The target was ferrous iron transport protein A from Bacillota, or possibly one domain of it. Its site was a patch of strands and connecting loops, and the binder was an antibody Fv. Every structure and binding effect here was computed, and none was measured.

Target sequence: MIPEEITMKSCIKRYATLDRDIHNGDGEGMGAGCRVQIISANNRGMTIQTEKCPCCHQFATISNVKRRDLTLIK

Starting Fv: VH: QVQLLQGGAGLLKPSETLSLTCAVYGGSVSALSFSWIRQPPGKGLEWIGEINPIGETIYNPSLESRISISVDTSKNQVFLRVRFVTAADTAVYFCSGKLVGDITEPSVRIWGQGTMVTVSS VL: DIVMTQSPLSLPVTPGEPASISCRSSQSLLNRFGYNLLVWYLQKPGQAPHLLIYLVSKRASGVPGRFSGSGSGTDFTLKISRVEVEDVGVYYCMQKLQRPYTFGQGTKLEIK

Folding the sequences together gives this model.
Amino acid sequence: MIPEEITMKSCIKRYATLDRDIHNGDGEGMGAGCRVQIISANNRGMTIQTEKCPCCHQFATISNVKRRDLTLIK
Amino acid sequence: QVQLLQGGAGLLKPSETLSLTCAVYGGSVSALSFSWIRQPPGKGLEWIGEINPIGETIYNPSLESRISISVDTSKNQVFLRVRFVTAADTAVYFCSGKLVGDITEPSVRIWGQGTMVTVSS
Amino acid sequence: DIVMTQSPLSLPVTPGEPASISCRSSQSLLNRFGYNLLVWYLQKPGQAPHLLIYLVSKRASGVPGRFSGSGSGTDFTLKISRVEVEDVGVYYCMQKLQRPYTFGQGTKLEIK
């Protein structure tokens, strides 16, 4: 999870891994362990873009993602 | 409200490169994913490919060797290029943008007006 | 690629009568989250397509209640309970389970 000491705005453009399976309101999603980039943030949560899977070439954009759903990568 | 206005060349000769633009108004090109879809006259729809907000692309394998989709953030535009066109590339080309939806609600999809492209024989 | 097959391809109707359009996919559209990733588009003459139905059965904003969708797995149906003159155009199903996204051949709805 993203620690509360780190602001969601400071996470913009950073990479993270999904801590669990997640999907958007269109039913599109990706599984736990997928690498994502945080592309925006607001009071409700973060918007992420999953990276293109090298095997299946799929990706998804998911909004309103919470701190507990992500682990930042350095 | 986000709007998409299309531009680019309409009449081409075989072997030329098709170049189409999709200008974004009322929003940032970096906030959306974009798809290109084409429709030959009197025929059905074909998905060409897409570009996501971080610049990654996925193309229809039937066209992959000849196409590129890109974004110019300084012009707030999305582009489609199709190399080595033939009469089979004659179609109306649509750009379509997707505003990211909430986890509980669908994304909003917007369409450009379409650009007719004719490749002469 | 997932092949989408629509029937009928031509659908003449009298205003006020029901209409039904079938869409079949070459493989299940059910994803790992339990959703069938099928949408319906209407393309009115001279226009870009616009979304009617997403996730099989959910109406897009502004779509009249006379439109309904159903189905699962590989078999899907769009129904119009009472066709109106403004409903003329070409109806497409499309799968969003995997790239390349693919459309059915289209069903041309016309007033007879």

Numbering runs sequentially along each chain. Antibody residues carry VH or VL, and all others are the target's. At the start, CDR-H2 lay against I39, Q49 and F59, while CDR-H3 and CDR-L1 met the stretch from D21 to M30. Each design was made from, and compared with, the best one so far, the parent.

## Design 1

The VH D102E, VL Y35L and VL R99K swaps compromised predicted affinity. VH D102 had formed a salt bridge with R44, VL Y35 had rested on H23 and G27, and VL R99 had hydrogen-bonded to Q58 and F59. The charges were preserved, so reach and shape may have mattered, but no reliable pose emerged.

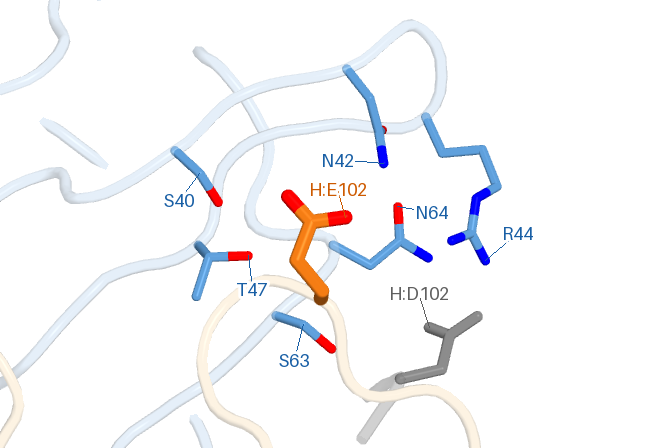
VH D102E on the parent's pose near R44, S63 and N64, with the old side chain gray, the new one orange and target residues blue. In every panel, a dashed line is a polar contact in that particular model; the text follows the consensus of the predictions, so the two can differ.

## Design 2

The VH P53L, VH K98H and VL Y54R substitutions enhanced predicted affinity. VH L53 kept I39 and Q49, reached T61, and made a backbone hydrogen bond to Q49, plausibly because leucine has the amide hydrogen that proline lacks. VH H98 traded a salt bridge with E28 for a hydrogen bond to D26. In the framework, where tyrosine had only grazed G25, VL R54 bonded to that backbone and paired with the acidic D26. This became the parent.

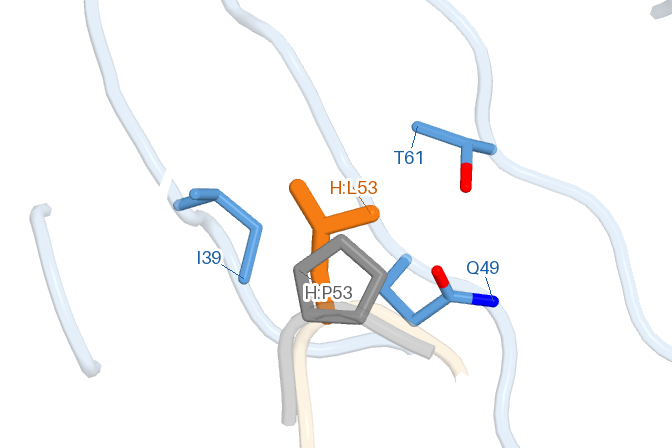
VH P53L with I39, Q49 and T61.

## Design 3

With VH I54V, VH I58A and VL N31Q, the modelled interaction lost much of the parent's strength. VH I54 had covered Q37, Q49 and E51, VH I58 had touched K52 and F59, and VL N31 had bonded to the G27 backbone. Trimming both isoleucines may have cost packing, though the pose was too uncertain to tell.

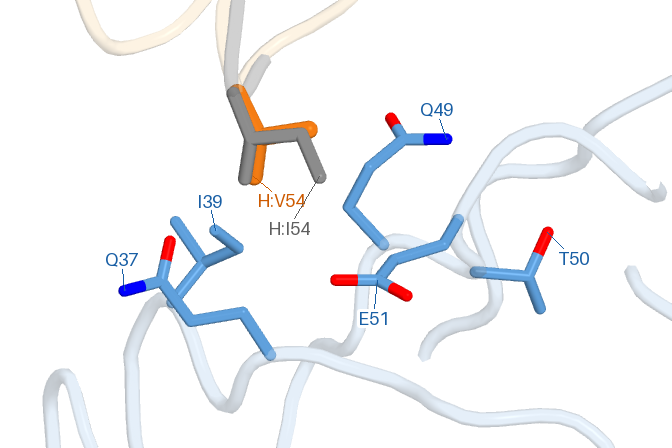
VH I54V on the parent's pose, near Q37, Q49 and E51.

## Design 4

What VL R32W, Y35S and L55F did to predicted binding was reduce it sharply. The swaps removed the charge paired with D21, the ring against H23 and G27, and the leucine against D26. Without a trustworthy pose, their separate effects stayed unknown.

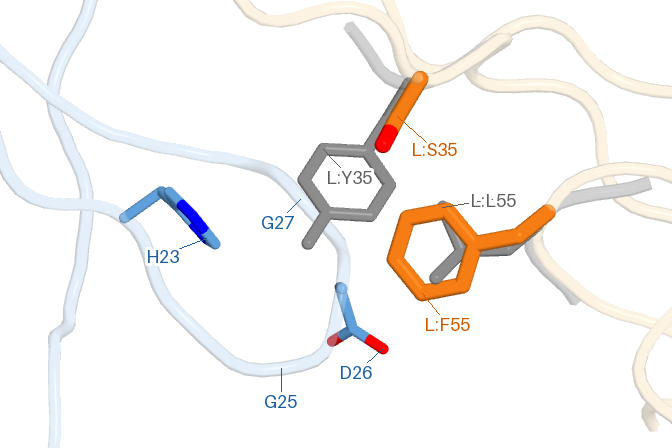
VL L55F and Y35S on the parent's pose, near H23, D26 and G27.

## Design 5

Next came VH I54T, VH E105D and VL Y35L, and predicted binding was diminished. VH T54 replaced broad packing with a hydrogen bond to Q49, and its neighbor VH L53 lost its packing on Q49 and T61. VL L35 kept H23 but not G27. VH D105 gained a backbone bond with G25, yet the added polar contacts apparently did not repay the lost packing.

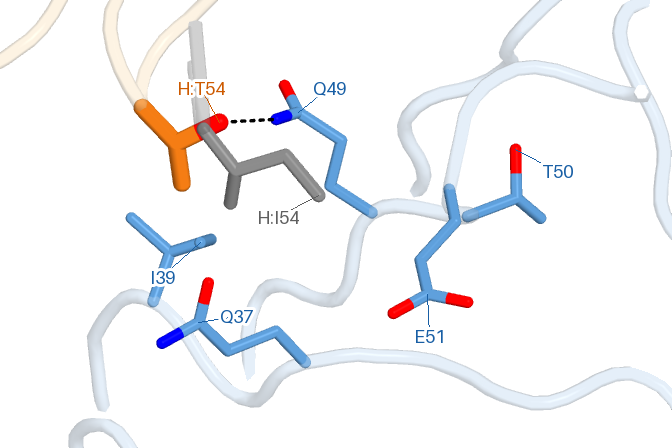
VH I54T with Q37, Q49 and E51.

## Design 6

When VH T57E, VH I103F and VL F33M were introduced, the modelled complex was weaker. VH E57 kept the backbone bond to K52, VH F103 gained H23, and VL M33 retained the ring's partners while adding M30. These contacts did not explain the loss.

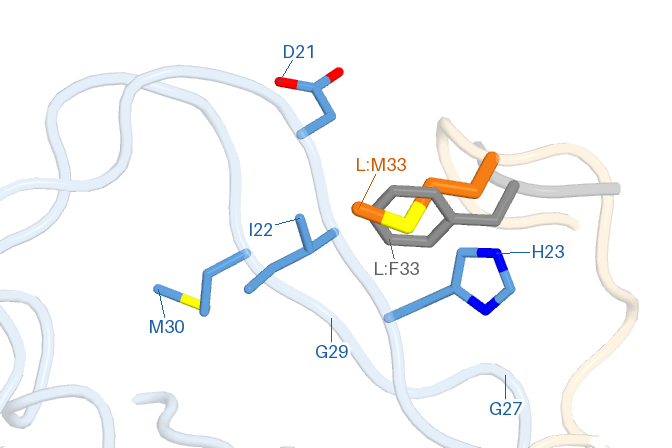
VL F33M with D21, I22, H23, G29 and M30.

## Design 7

The VH N52H, VL Y35W and VL L37I mutations severely compromised predicted affinity. All three kept their partners, and VL W35 added D26. Nearby, however, VH E50 left F59, and VH I54 slid from Q37 and E51 toward I39. The bulkier histidine may have unsettled CDR-H2.

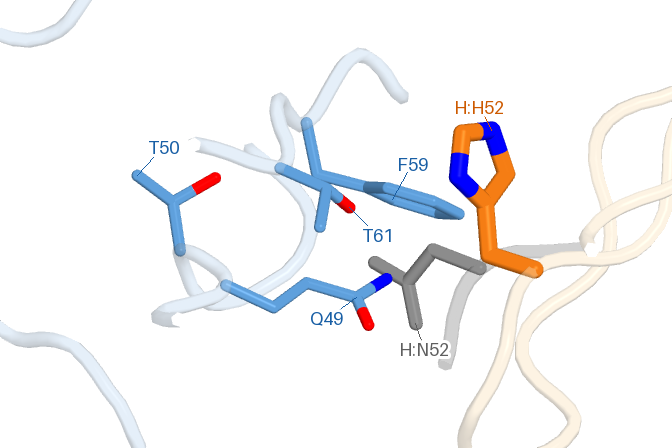
VH N52H with Q49 and F59.

## Design 8

The VH I54V, I103S and S107A substitutions greatly reduced predicted affinity. VH V54 touched only I39, and VH L53 lost its hold on Q49. VH S103 remained peripheral, while VH A107, lacking a hydroxyl, held D26 through its backbone alone. Both loops seemed to have given up useful contacts.

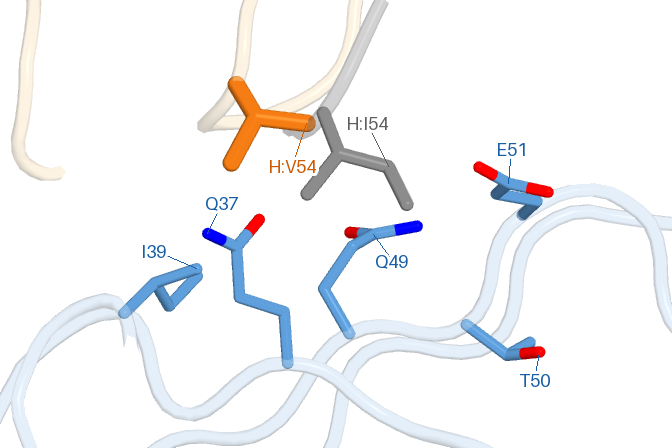
VH I54V with Q37, I39, Q49 and E51.

## Design 9

The VH I58R, VH D102Q and VL L55S variant was predicted to bind far less strongly than the parent. It put a positive charge where isoleucine had touched K52, neutralized the aspartate bonded to N64, and shrank the leucine against D26. Repulsion from K52 was conceivable, but no dependable pose could confirm it.

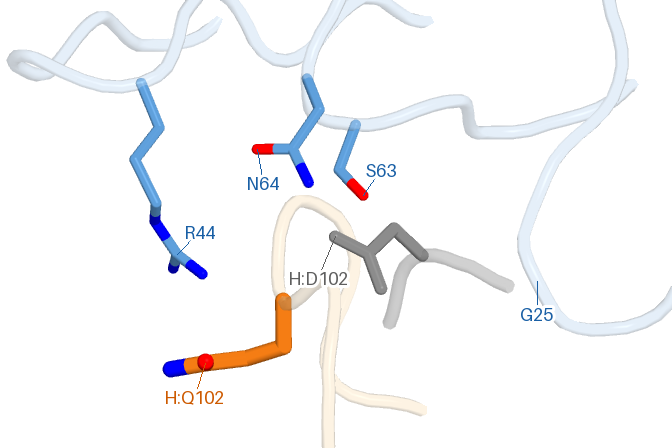
VH D102Q on the parent's pose, near R44, S63 and N64.

## Design 10

The effect of VH L53V, VL F33L and VL Y101W on predicted binding was to cut it steeply. VH V53 reached only I39, and VL L33 lost I22 and H23, suggesting that both were too short. VL W101 made no lasting contact where tyrosine had brushed E28. VH E50 and VH N52 also came off F59.

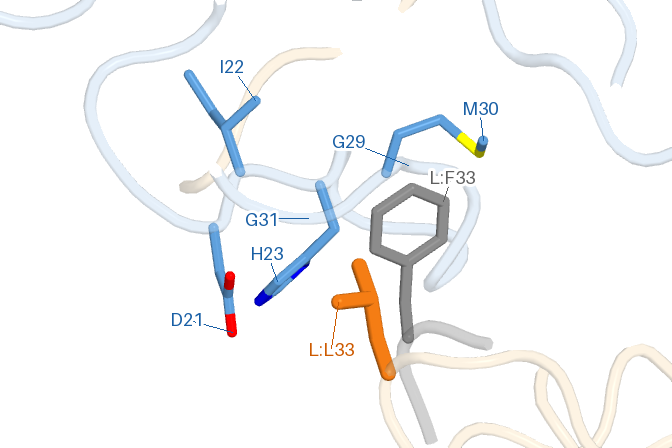
VL F33L near D21, I22, H23 and M30, with the old binder laid onto the new pose.

## Design 11

With VH L53F, VH D102I and VL R32K, predicted binding was much diminished. The pose shifted, and VH F53 landed on C34, away from I39, Q49 and T61. VH I102 lost the hydrogen bond to N64, which its side chain could not make, and VL K32 did not hold D21.

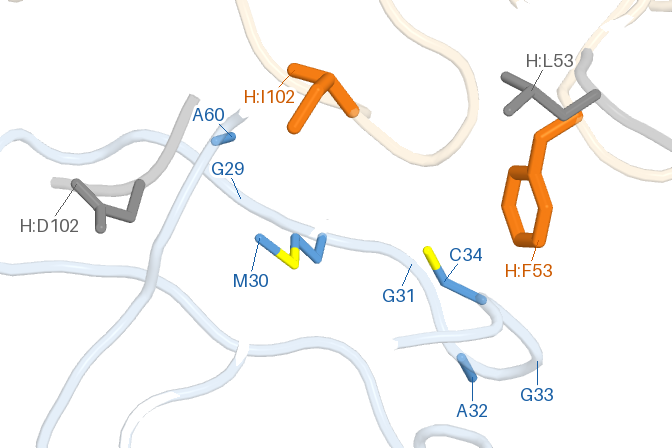
VH L53F and D102I near G29, C34 and A60, with the old binder laid onto the new pose.

## Design 12

When VH N52M, VH G101W and VL L55K went in, the computed complex was far weaker. VH N52 had sat against Q49 and F59, VL L55 against D26, and VH G101 just beside G25 and S63. Tryptophan may not have fitted the glycine's space, but the pose was unresolved.

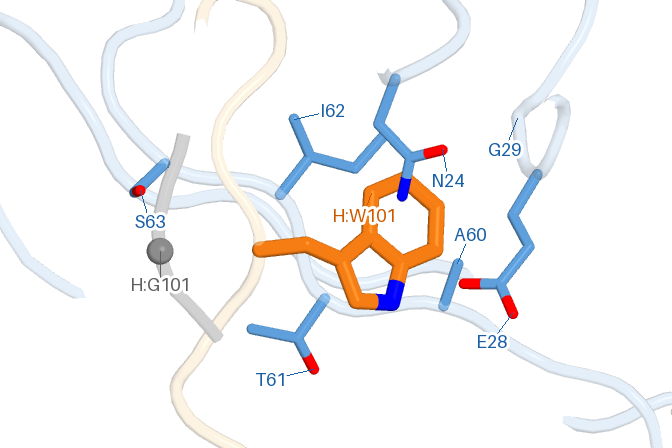
VH G101W with N24, T61, I62 and S63.

## Design 13

The VH I54H, H98E and D102H swaps badly compromised predicted affinity. They replaced the isoleucine on Q49 and the hydrogen-bond partners of D26 and N64. No credible pose resulted, although a glutamate facing D26 would be expected to repel it.

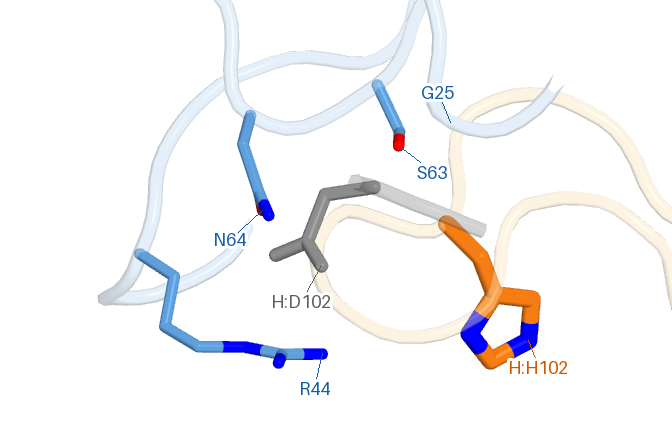
VH D102H on the parent's pose, near R44, S63 and N64.

## Design 14

The VH I103E, VL R32K and VL Y35L substitutions enhanced predicted affinity. The contacts did not show why. VH E103 had no stable partner, VL K32 only skimmed D21 where arginine had made a salt bridge, and VL L35 eased off H23 and G27. Both VL swaps had appeared in losing designs, so their company evidently mattered. This became the parent.

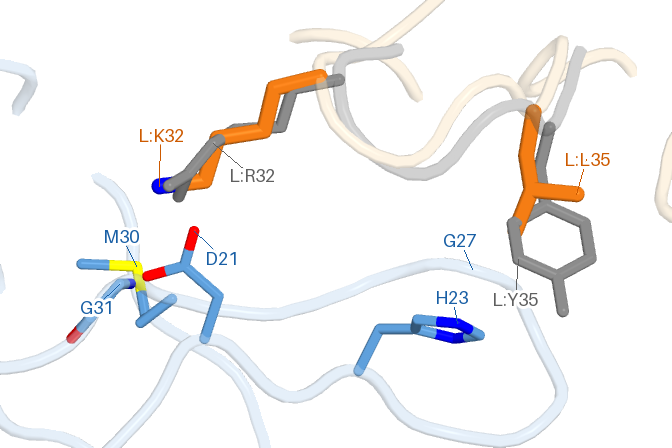
VL R32K and Y35L with D21, H23 and G27.

## Design 15

With VH S30F, VL F33Y and VL R99F, the modelled interaction lost strength against the parent. VH F30, like the serine, hardly reached I39. VL Y33 bonded to the M30 backbone but gave up D21 and I22. VL F99 lay against H57, Q58 and F59 without arginine's hydrogen bonds, which packing perhaps could not replace.

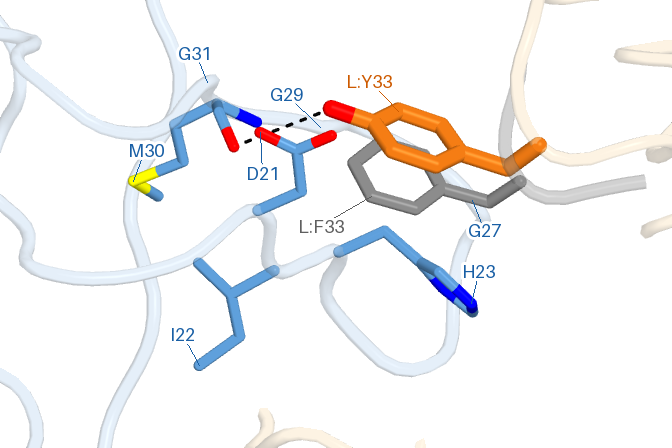
VL F33Y with D21, I22, H23 and M30.

## Design 16

What VH L53A, I54V and E56M did to predicted binding was lower it drastically. VH A53 scarcely touched I39, and VH V54 lost Q37 and E51. VH M56 kept its packing but not the hydrogen bond to the K52 backbone. CDR-H2 appeared to have lost both bulk and polar anchoring.

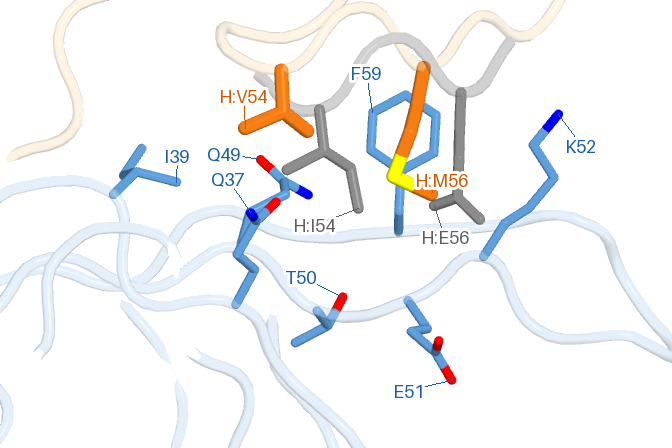
VH I54V and E56M with Q37, Q49, E51 and K52.

## Design 17

Then came VH V29I, VH L99Q and VL Y101R, and predicted binding was enhanced. Neither VH position had a persistent target contact before or after. VL R101 turned tyrosine's hydrogen bond with E28 into a salt bridge, while VL K96 newly paired with D26 and VL R99 with E28. VH E105 lost its salt bridge with R44. Better charge matching was a plausible cause, though no swap was tested alone. All three were kept.

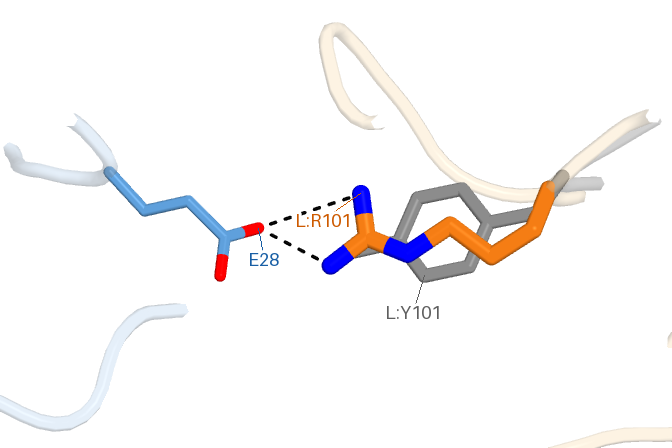
VL Y101R with E28.

## What the target wanted

Design 17 was the best overall, with a confidently modelled interface and predicted binding far better than at the start. It carried VH V29I, P53L, K98H, L99Q and I103E, with VL R32K, Y35L, Y54R and Y101R.

Final Fv: VH: QVQLLQGGAGLLKPSETLSLTCAVYGGSISALSFSWIRQPPGKGLEWIGEINLIGETIYNPSLESRISISVDTSKNQVFLRVRFVTAADTAVYFCSGHQVGDETEPSVRIWGQGTMVTVSS VL: DIVMTQSPLSLPVTPGEPASISCRSSQSLLNKFGLNLLVWYLQKPGQAPHLLIRLVSKRASGVPGRFSGSGSGTDFTLKISRVEVEDVGVYYCMQKLQRPRTFGQGTKLEIK

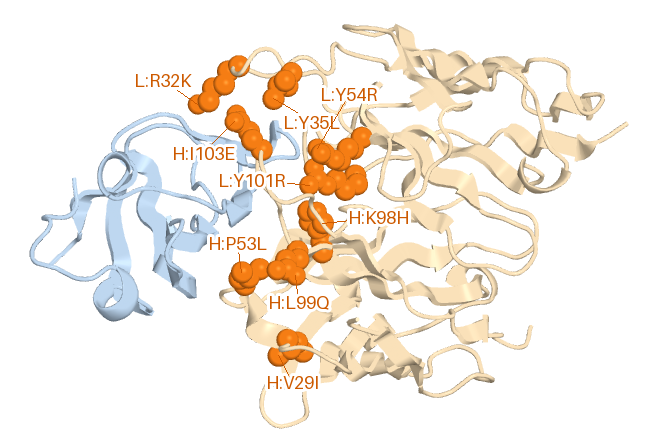
The final complex, with the target pale blue, the binder pale orange and the changed side chains as orange spheres.

Swaps always came in groups, so these preferences were inferences. The predictions favored positive charge around the acidic loop and its neighboring strand, with VL R54 and K96 at D26, and VL K96, R99 and R101 at E28. VH H98 and S107 added hydrogen bonds to D26, and VL K32 paired with D21 in the final model.

On the strands bearing Q37, I39, Q49 and T61, they favored medium-sized aliphatic side chains, VH L53 and I54, supported by VH N52 and I58 at F59 and VH E56 at K52. They also favored phenylalanine at VL 33 over I22 and H23, leucine at VL 55, glycine at VH 101, and aspartate at VH 102 facing R44 and N64.

The changes to avoid, on these predictions, were shrinking the CDR-H2 aliphatics, putting rings at VH 52 to 54 or VH 101, replacing VH D102, and setting an acid against D26.